Scientist: The target is a response regulator receiver domain-containing protein from Alphaproteobacteria: MSQRVLIVEDEALIALDLSFCLEALGHEVVATAADSAEALSAAREGIDLAFVDLNLRDGPTGPALGEALARDWDATVIYLTANPRQVGSGVRGPVGILPKPYTEEVLAQAVRFAVSLRQGRSALPPPELRLLTGAATTLERAGRESRF

The starting design is a 94-residue minibinder: SLLRRLLRRFGPLQEIIDLFMEDEDKFDPTLEAFVRVIANFVLIVDEAKEEGEEITEEMEELYRRARRFLDETDNEEVKEFAAEVRRRYRRRRQ

Predicted complex (target, then binder):
Amino acid sequence: MSQRVLIVEDEALIALDLSFCLEALGHEVVATAADSAEALSAAREGIDLAFVDLNLRDGPTGPALGEALARDWDATVIYLTANPRQVGSGVRGPVGILPKPYTEEVLAQAVRFAVSLRQGRSALPPPELRLLTGAATTLERAGRESRF
Amino acid sequence: SLLRRLLRRFGPLQEIIDLFMEDEDKFDPTLEAFVRVIANFVLIVDEAKEEGEEITEEMEELYRRARRFLDETDNEEVKEFAAEVRRRYRRRRQ
């Protein structure tokens, strides 16, 4: 159940707070990254989940970064953002968007949902999490693999 | 260990504590997040000390500053945020 987590967030306080929250939930935060280059470098160490803000130190690069993490490193990606409308309708790979601010309870529910998708199951997501097409794709692929 | 994970984050943690504690007059909507971060830091260091682990002089100084902030606060919101962190930490360690 412990997941290897990447946090992509350019505000150090928020990244630290999220790190403590995720570790309290039993997961390992393997890195925090403030921009795309740091995030891609960290992903090489192997990650299961990624939490990605849309506006980073290198600009509004989060949406494309989330797609790359899901596509190229097979990460289950949730966007965390004050500006959820900045995620385009054509984004593929990431499973959801959680608007800031969020409570620890809502975050915990979102994490459980993400983990369940990787296991071929679908726990109830928090109502605050806006689902993206990657949720269904992730669930379908994991379900086929778990049958064998 | 928790201490090893904390060491990985020490640089950013020190910067945040330095920034926030030197601007005491600034009320920030991120107060809850700040309190959670320093309360977790204090608890992790407390546990490491009880287990006899070595703490660098730099970490000890930062710990004392963080602990003083939590101990001397009159802000009821800060007290409540810190208490919540302590309850969650205790639960996790059981």
């Amino acid at each position: 159940m412990s997941q290897r987590v990447l946090i992509v967030e350019d505000e150090a306080l928020i990244a630290l707070d999220l790190s403590f929250c995720l570790e309290a939930l039993g997961h390992e935060v393997v890195a925090t990254a403030a921009d795309s280059a740091e995030a891609l470098s960290a992903a090489r160490e192997g990650i299961d989940l990624a939490f990605v803000d849309l506006n980073l130190r290198d600009g509004p690069t989060g949406p494309a970064l989330g797609e790359a993490l899901a596509r190229d490193w097979d990460a289950t990606v949730i966007y965390l953002t004050a500006n959820p409308r900045q995620v385009g309708s054509g984004v593929r790979g990431p499973v959801g968007i959680l608007p800031k601010p969020y409570t620890e309870e809502v975050l915990a529910q979102a994490v459980r949902f993400a983990v369940s998708l990787r296991q071929g199951r679908s726990a109830l997501p928090p109502p605050e999490l806006r689902l993206l097409t990657g949720a269904a794709t992730t669930l379908e692929r994991a379900g086929r693999e778990s049958r064998f | 260990s928790l201490l090893r994970r904390l060491l990985r984050r020490f640089g950013p943690l020190q910067e945040i504590i330095d920034l926030f504690m030197e601007d005491e007059d600034k009320f920030d909507p991120t107060l809850e997040a700040f309190v959670r971060v320093i309360a977790n830091f204090v608890l992790i260091v407390d546990e490491a000390k009880e287990e006899g682990e070595e703490i660098t002089e730099e970490m000890e100084e930062l710990y004392r500053r963080a602990r003083r902030f939590l101990d001397e606060t009159d802000n009821e919101e800060v007290k409540e945020f810190a208490a919540e962190v302590r309850r969650r930490y205790r639960r996790r360690r059981q």

How does it sit?

Colleague: Binder helices 1 and 2 cover the target's helical Ala12, Leu13, Leu16 and Phe20. Salt bridges link binder Arg9 to target Glu23, Arg36 to Asp17 and Glu104, and helix 4's Arg88 to Glu104. All structures and binding changes here are computed, with none confirmed by measurement.

Scientist: Each mutant builds on the incumbent, the best design so far. What about the binder substitutions proline 12 to tryptophan and arginine 88 to tyrosine?

Colleague: Predicted binding is weaker. Pro12, in helix 1, only grazes target Leu16, and tyrosine cannot replace Arg88's salt bridge. The mutant has no reliable pose, so the cause is uncertain.

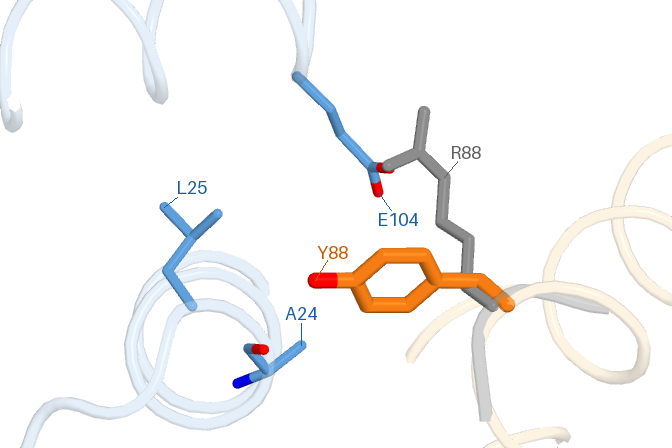
Arginine 88 to tyrosine, overlaid on the earlier pose near Ala24, Leu25 and Glu104, with old side chain gray, new orange and target blue. Throughout, dashed lines are the polar contacts of just the one model drawn; only those that persist from model to model count as bonds in the text.

Scientist: Phenylalanine 20 to asparagine, with arginine 36 to lysine?

Colleague: A large predicted loss, with no trustworthy pose. Asparagine removes helix 1's ring against target Leu13, while lysine, in helix 2, may bridge two acids less readily than arginine.

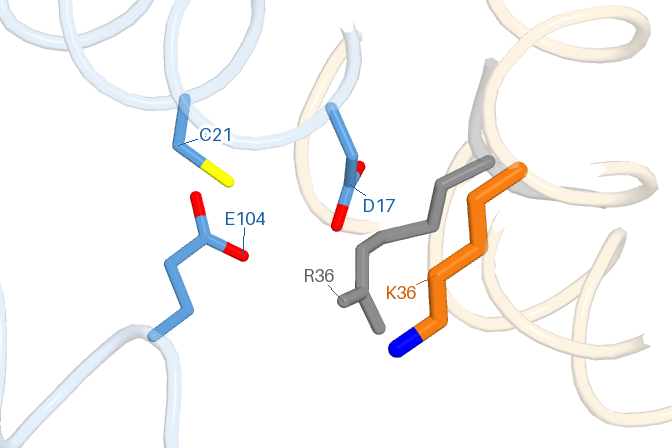
Arginine 36 to lysine, with target Asp17, Cys21 and Glu104.

Scientist: Alanine 33 to methionine, with arginine 91 to alanine?

Colleague: That is predicted to be neutral, so the incumbent stays. In helix 2, Met33 keeps alanine's contacts with target Leu13 and Asp17 and adds Tyr102, but Arg36 loses its bridge to target Glu104, perhaps offsetting this. Position 91, in helix 4, has no lasting contact either way.

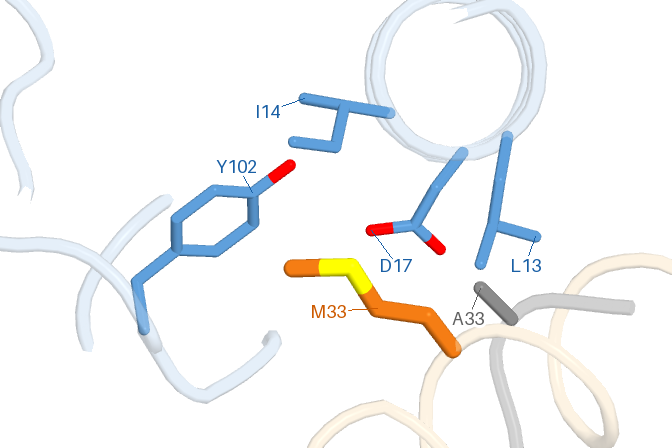
Alanine 33 to methionine, with target Leu13, Ile14, Asp17 and Tyr102.

Scientist: Isoleucine 16 to valine, with phenylalanine 20 to tyrosine?

Colleague: Predicted binding is stronger, making this the incumbent. In helix 1, Val16 keeps target Ala12 and Leu13 and adds Leu16, while Tyr20 still rests on Leu13. Binder Pro12 and Thr30 also gain packing. The smaller valine may let the helix settle closer, though neither substitution is isolated.

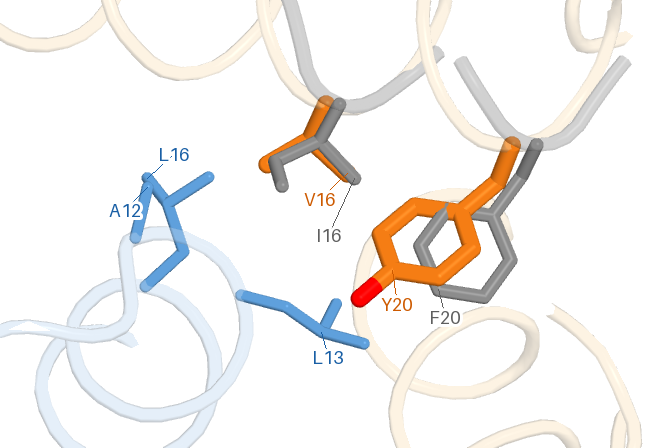
Isoleucine 16 to valine and phenylalanine 20 to tyrosine, with target Ala12, Leu13 and Leu16.

Scientist: Glutamate 15 to glutamine, with valine 16 to phenylalanine?

Colleague: The pair is computed to be very unfavorable, and its pose is unresolved. Glu15, in helix 1, only brushes target Ala12. Phenylalanine may overfill valine's place against target Ala12, Leu13 and Leu16.

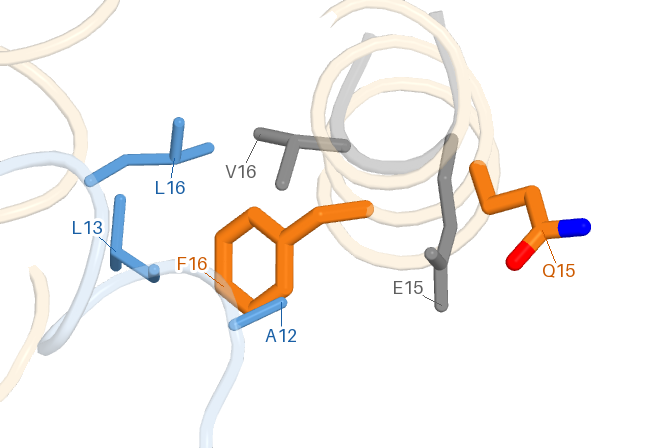
Valine 16 to phenylalanine and glutamate 15 to glutamine, with target Ala12, Leu13 and Leu16.

Scientist: Leucine 13 to glutamine, with arginine 36 to asparagine?

Colleague: Predicted binding is much weaker. Gln13, in helix 1, still meets target Leu16, but puts a polar group against hydrocarbon. Asn36 trades the salt bridge with target Asp17 for a hydrogen bond and packing. The pose shifts toward target Ile14, and Val16 loses target Ala12 and Leu16.

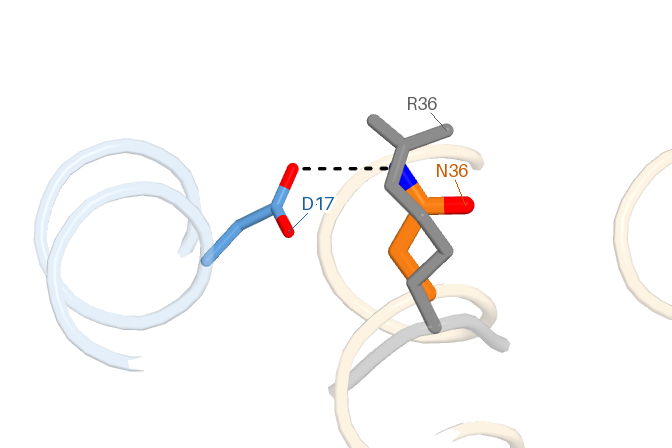
Arginine 36 to asparagine, with target Asp17.

Scientist: Arginine 9 to lysine, with proline 12 to leucine?

Colleague: A predicted gain, and both carry forward. In helix 1, Lys9 preserves arginine's contacts, adding packing on target Phe20 and a hydrogen bond to Ser19. Leu12 extends proline's reach from target Leu16 to Ala12 and the strand residue Thr32, and leucine generally suits a helix better. Binder Arg8 also pairs with target Glu28, and Glu15 settles on Ala12.

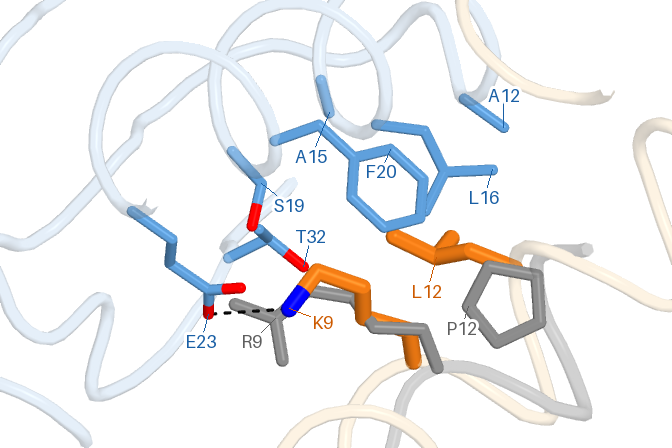
Arginine 9 to lysine and proline 12 to leucine, with target Ala12, Ala15, Leu16, Ser19, Phe20, Glu23 and Thr32.

Scientist: Leucine 12 to isoleucine, with phenylalanine 34 to tyrosine?

Colleague: This is predicted to be deleterious. Ile12 keeps target Ala12 and Leu16 but misses Thr32, perhaps because it branches nearer the backbone. In helix 2, Tyr34 lies against target Leu13 just as phenylalanine does.

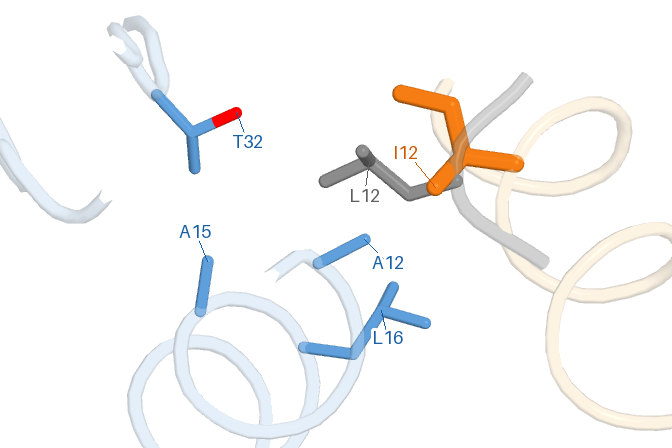
Leucine 12 to isoleucine, with target Ala12, Ala15, Leu16 and Thr32.

Scientist: Tyrosine 20 back to phenylalanine, with arginine 92 to valine?

Colleague: Together they are predicted to be harmful. Either ring contacts target Leu13, but short Val92, in helix 4, scarcely reaches target Ala24, where arginine packs. The lost reach or the missing hydroxyl could be responsible.

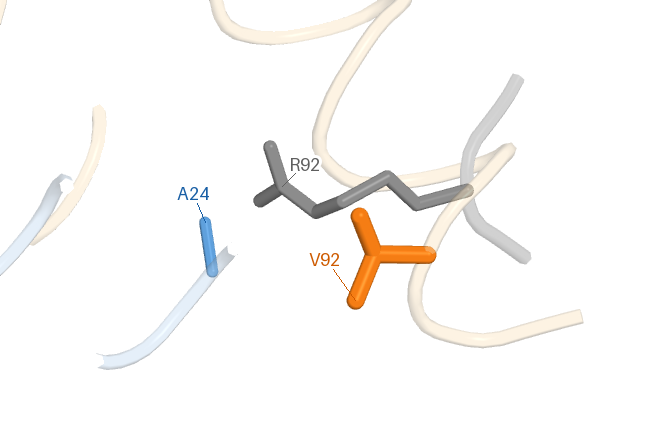
Arginine 92 to valine, with target Ala24.

Scientist: Alanine 33 to methionine again, now with arginine 36 to glutamine?

Colleague: That is computed to be favorable and becomes the incumbent. Alanine here touches only target Leu13, whereas flexible Met33 also covers Ile14 and Asp17. Gln36 replaces the Asp17 salt bridge with a hydrogen bond, so charge seems dispensable there. Methionine's earlier mutant is predicted to be neutral, so the benefit may depend on its surroundings.

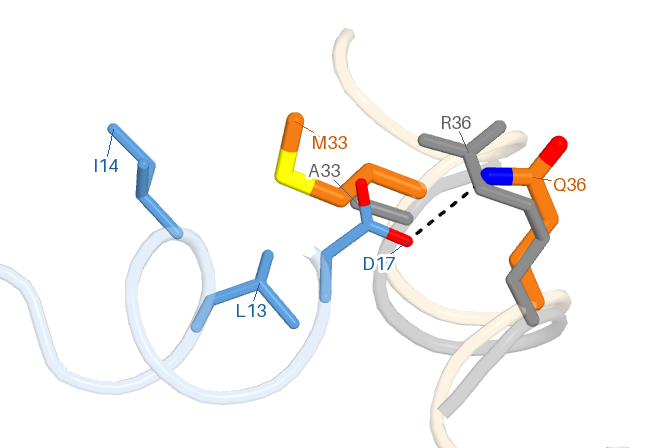
Alanine 33 to methionine and arginine 36 to glutamine, with target Leu13, Ile14 and Asp17.

Scientist: Isoleucine 44 to valine, with arginine 93 to asparagine?

Colleague: These are predicted to be helpful, and both are kept. In helix 2, Val44 retains isoleucine's contact with target Phe20, and binder Phe41 joins it, possibly because valine leaves room. Position 93, in helix 4, makes no steady contact before or after, so its share is unclear.

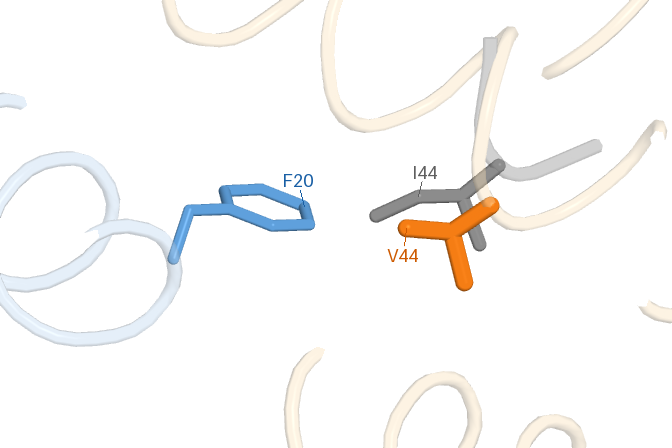
Isoleucine 44 to valine, with target Phe20.

Scientist: Arginine 8 to leucine, with leucine 13 to methionine?

Colleague: Predicted binding is about unchanged, and the incumbent stands. In helix 1, Leu8 gives up a salt bridge to target Glu28 and a hydrogen bond to Val29's backbone, merely skimming that loop. Met13 keeps hydrophobic contact with target Leu16. The contacts don't explain why those losses cost so little.

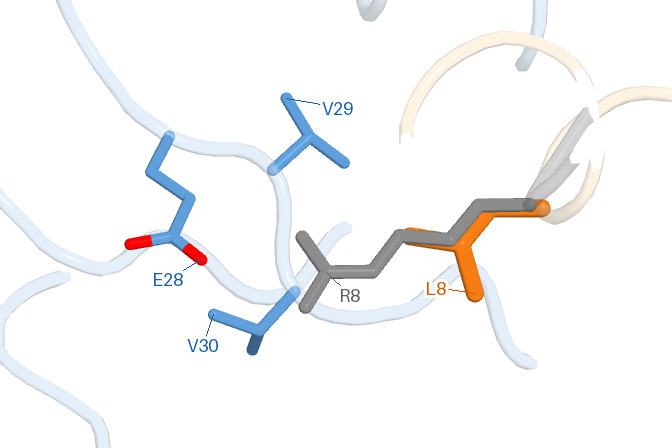
Arginine 8 to leucine, with target Glu28, Val29 and Val30.

Scientist: Leucine 12 to tyrosine, with arginine 92 to lysine?

Colleague: The predicted loss is large. Tyr12 abandons target Ala12, Leu16 and Thr32, suggesting the ring doesn't fit. Lys92, though still positive, loses arginine's packing on target Ala24 and its salt bridge to Glu104.

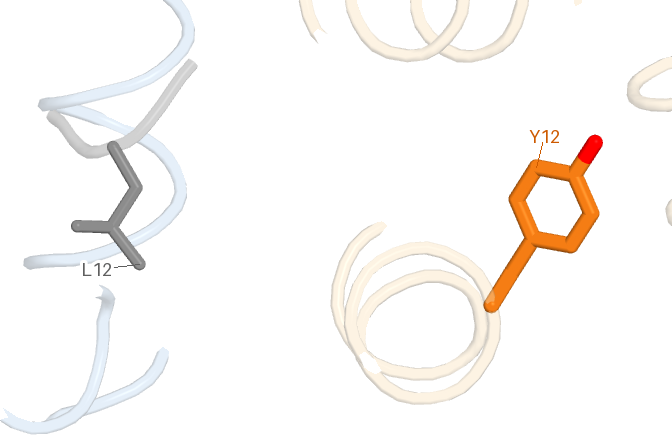
Leucine 12 to tyrosine, with the old binder overlaid on the new pose and no target residue near enough to draw.

Scientist: Glutamate 15 to aspartate, with phenylalanine 41 to valine?

Colleague: This mutant is predicted to be strongly deleterious. Both side chains shrink: Asp15 leaves target Ala12, and Val41, in helix 2, hardly meets target Phe20. Binder Val44 loses that ring too, and a new contact from Leu6 apparently cannot compensate.

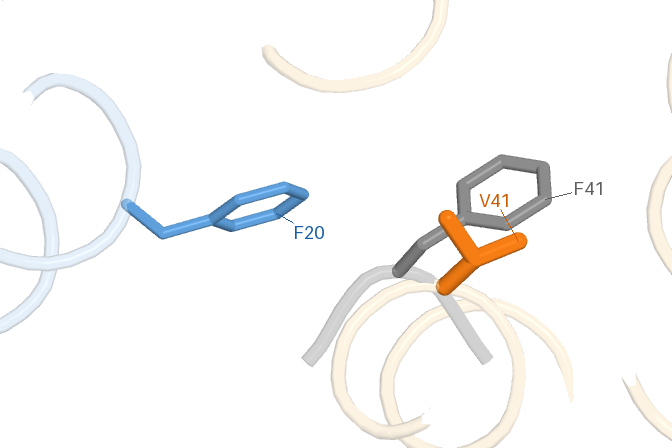
Phenylalanine 41 to valine, with target Phe20.

Scientist: Leucine 12 to aspartate, with glutamate 15 to glycine?

Colleague: Predicted binding is weaker. Asp12 loses target Thr32 and sets a charge against nonpolar Ala12 and Leu16. Gly15 has no side chain to reach target Ala12 and may loosen the helix.

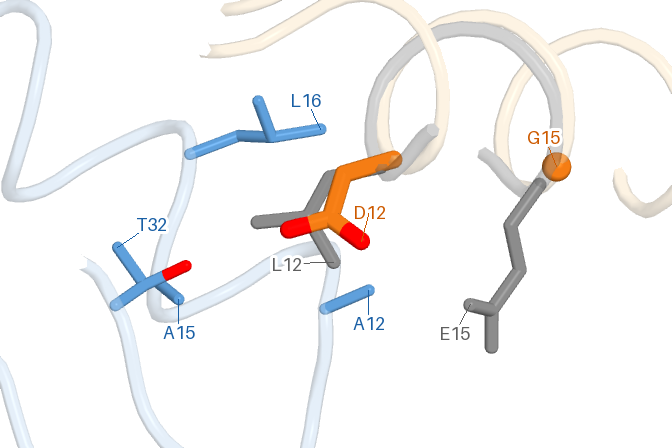
Leucine 12 to aspartate and glutamate 15 to glycine, with target Ala12, Ala15, Leu16 and Thr32.

Scientist: Lysine 9 to valine, with glutamate 15 to phenylalanine?

Colleague: That is computed to be highly unfavorable. Val9 keeps target Leu16 but loses Ser19, Phe20 and the Glu23 salt bridge, although binder Arg5 takes over that pairing. Phe15 still contacts target Ala12, so lysine's lost reach is a plausible cause.

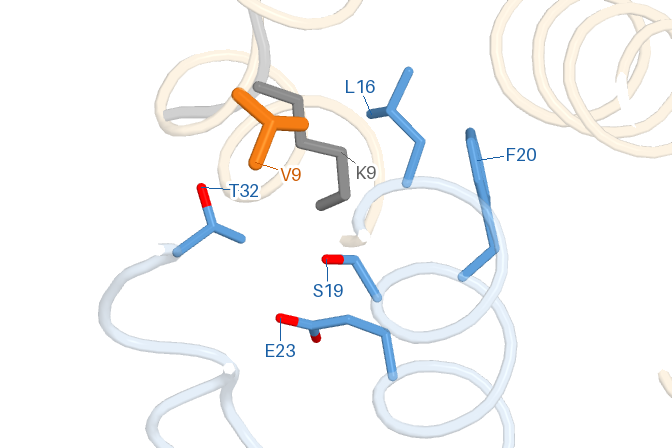
Lysine 9 to valine, with target Leu16, Ser19, Phe20, Glu23 and Thr32.

Scientist: Which design is best overall?

Colleague: The incumbent carrying Lys9, Leu12, Val16, Tyr20, Met33, Gln36, Val44 and Asn93. Its modelled interface is confident, and its predicted binding is much stronger than the starting design's.

Its sequence is: SLLRRLLRKFGLLQEVIDLYMEDEDKFDPTLEMFVQVIANFVLVVDEAKEEGEEITEEMEELYRRARRFLDETDNEEVKEFAAEVRRRYRRRNQ

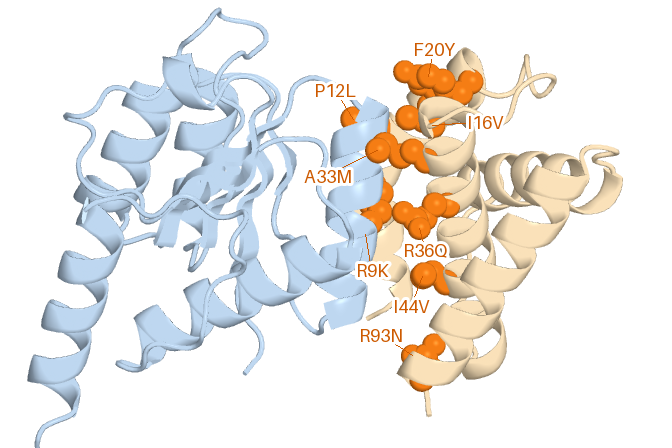
The final complex, with target pale blue, binder pale orange and side chains that differ from the start as orange spheres.

Scientist: What does this target want from a binder?

Colleague: The predictions favor closely fitted hydrophobic cover for its Ala12, Leu13, Leu16 and Phe20. On the binder, that means leucine at 12, leucine or methionine at 13, compact valines at 16, 37 and 44, rings at 20, 34 and 41, and methionine at 33. Around that core they favor long polar side chains: Lys9 for target Glu23, Gln36 for Asp17, Arg88 and Arg92 for Glu104, and Glu15 beside Ala12.

They disfavor rings at binder positions 12 and 16, polar residues at 12 and 13, and shortening 9, 15, 41 or 92. Since the substitutions come in pairs, each single-position preference remains an inference.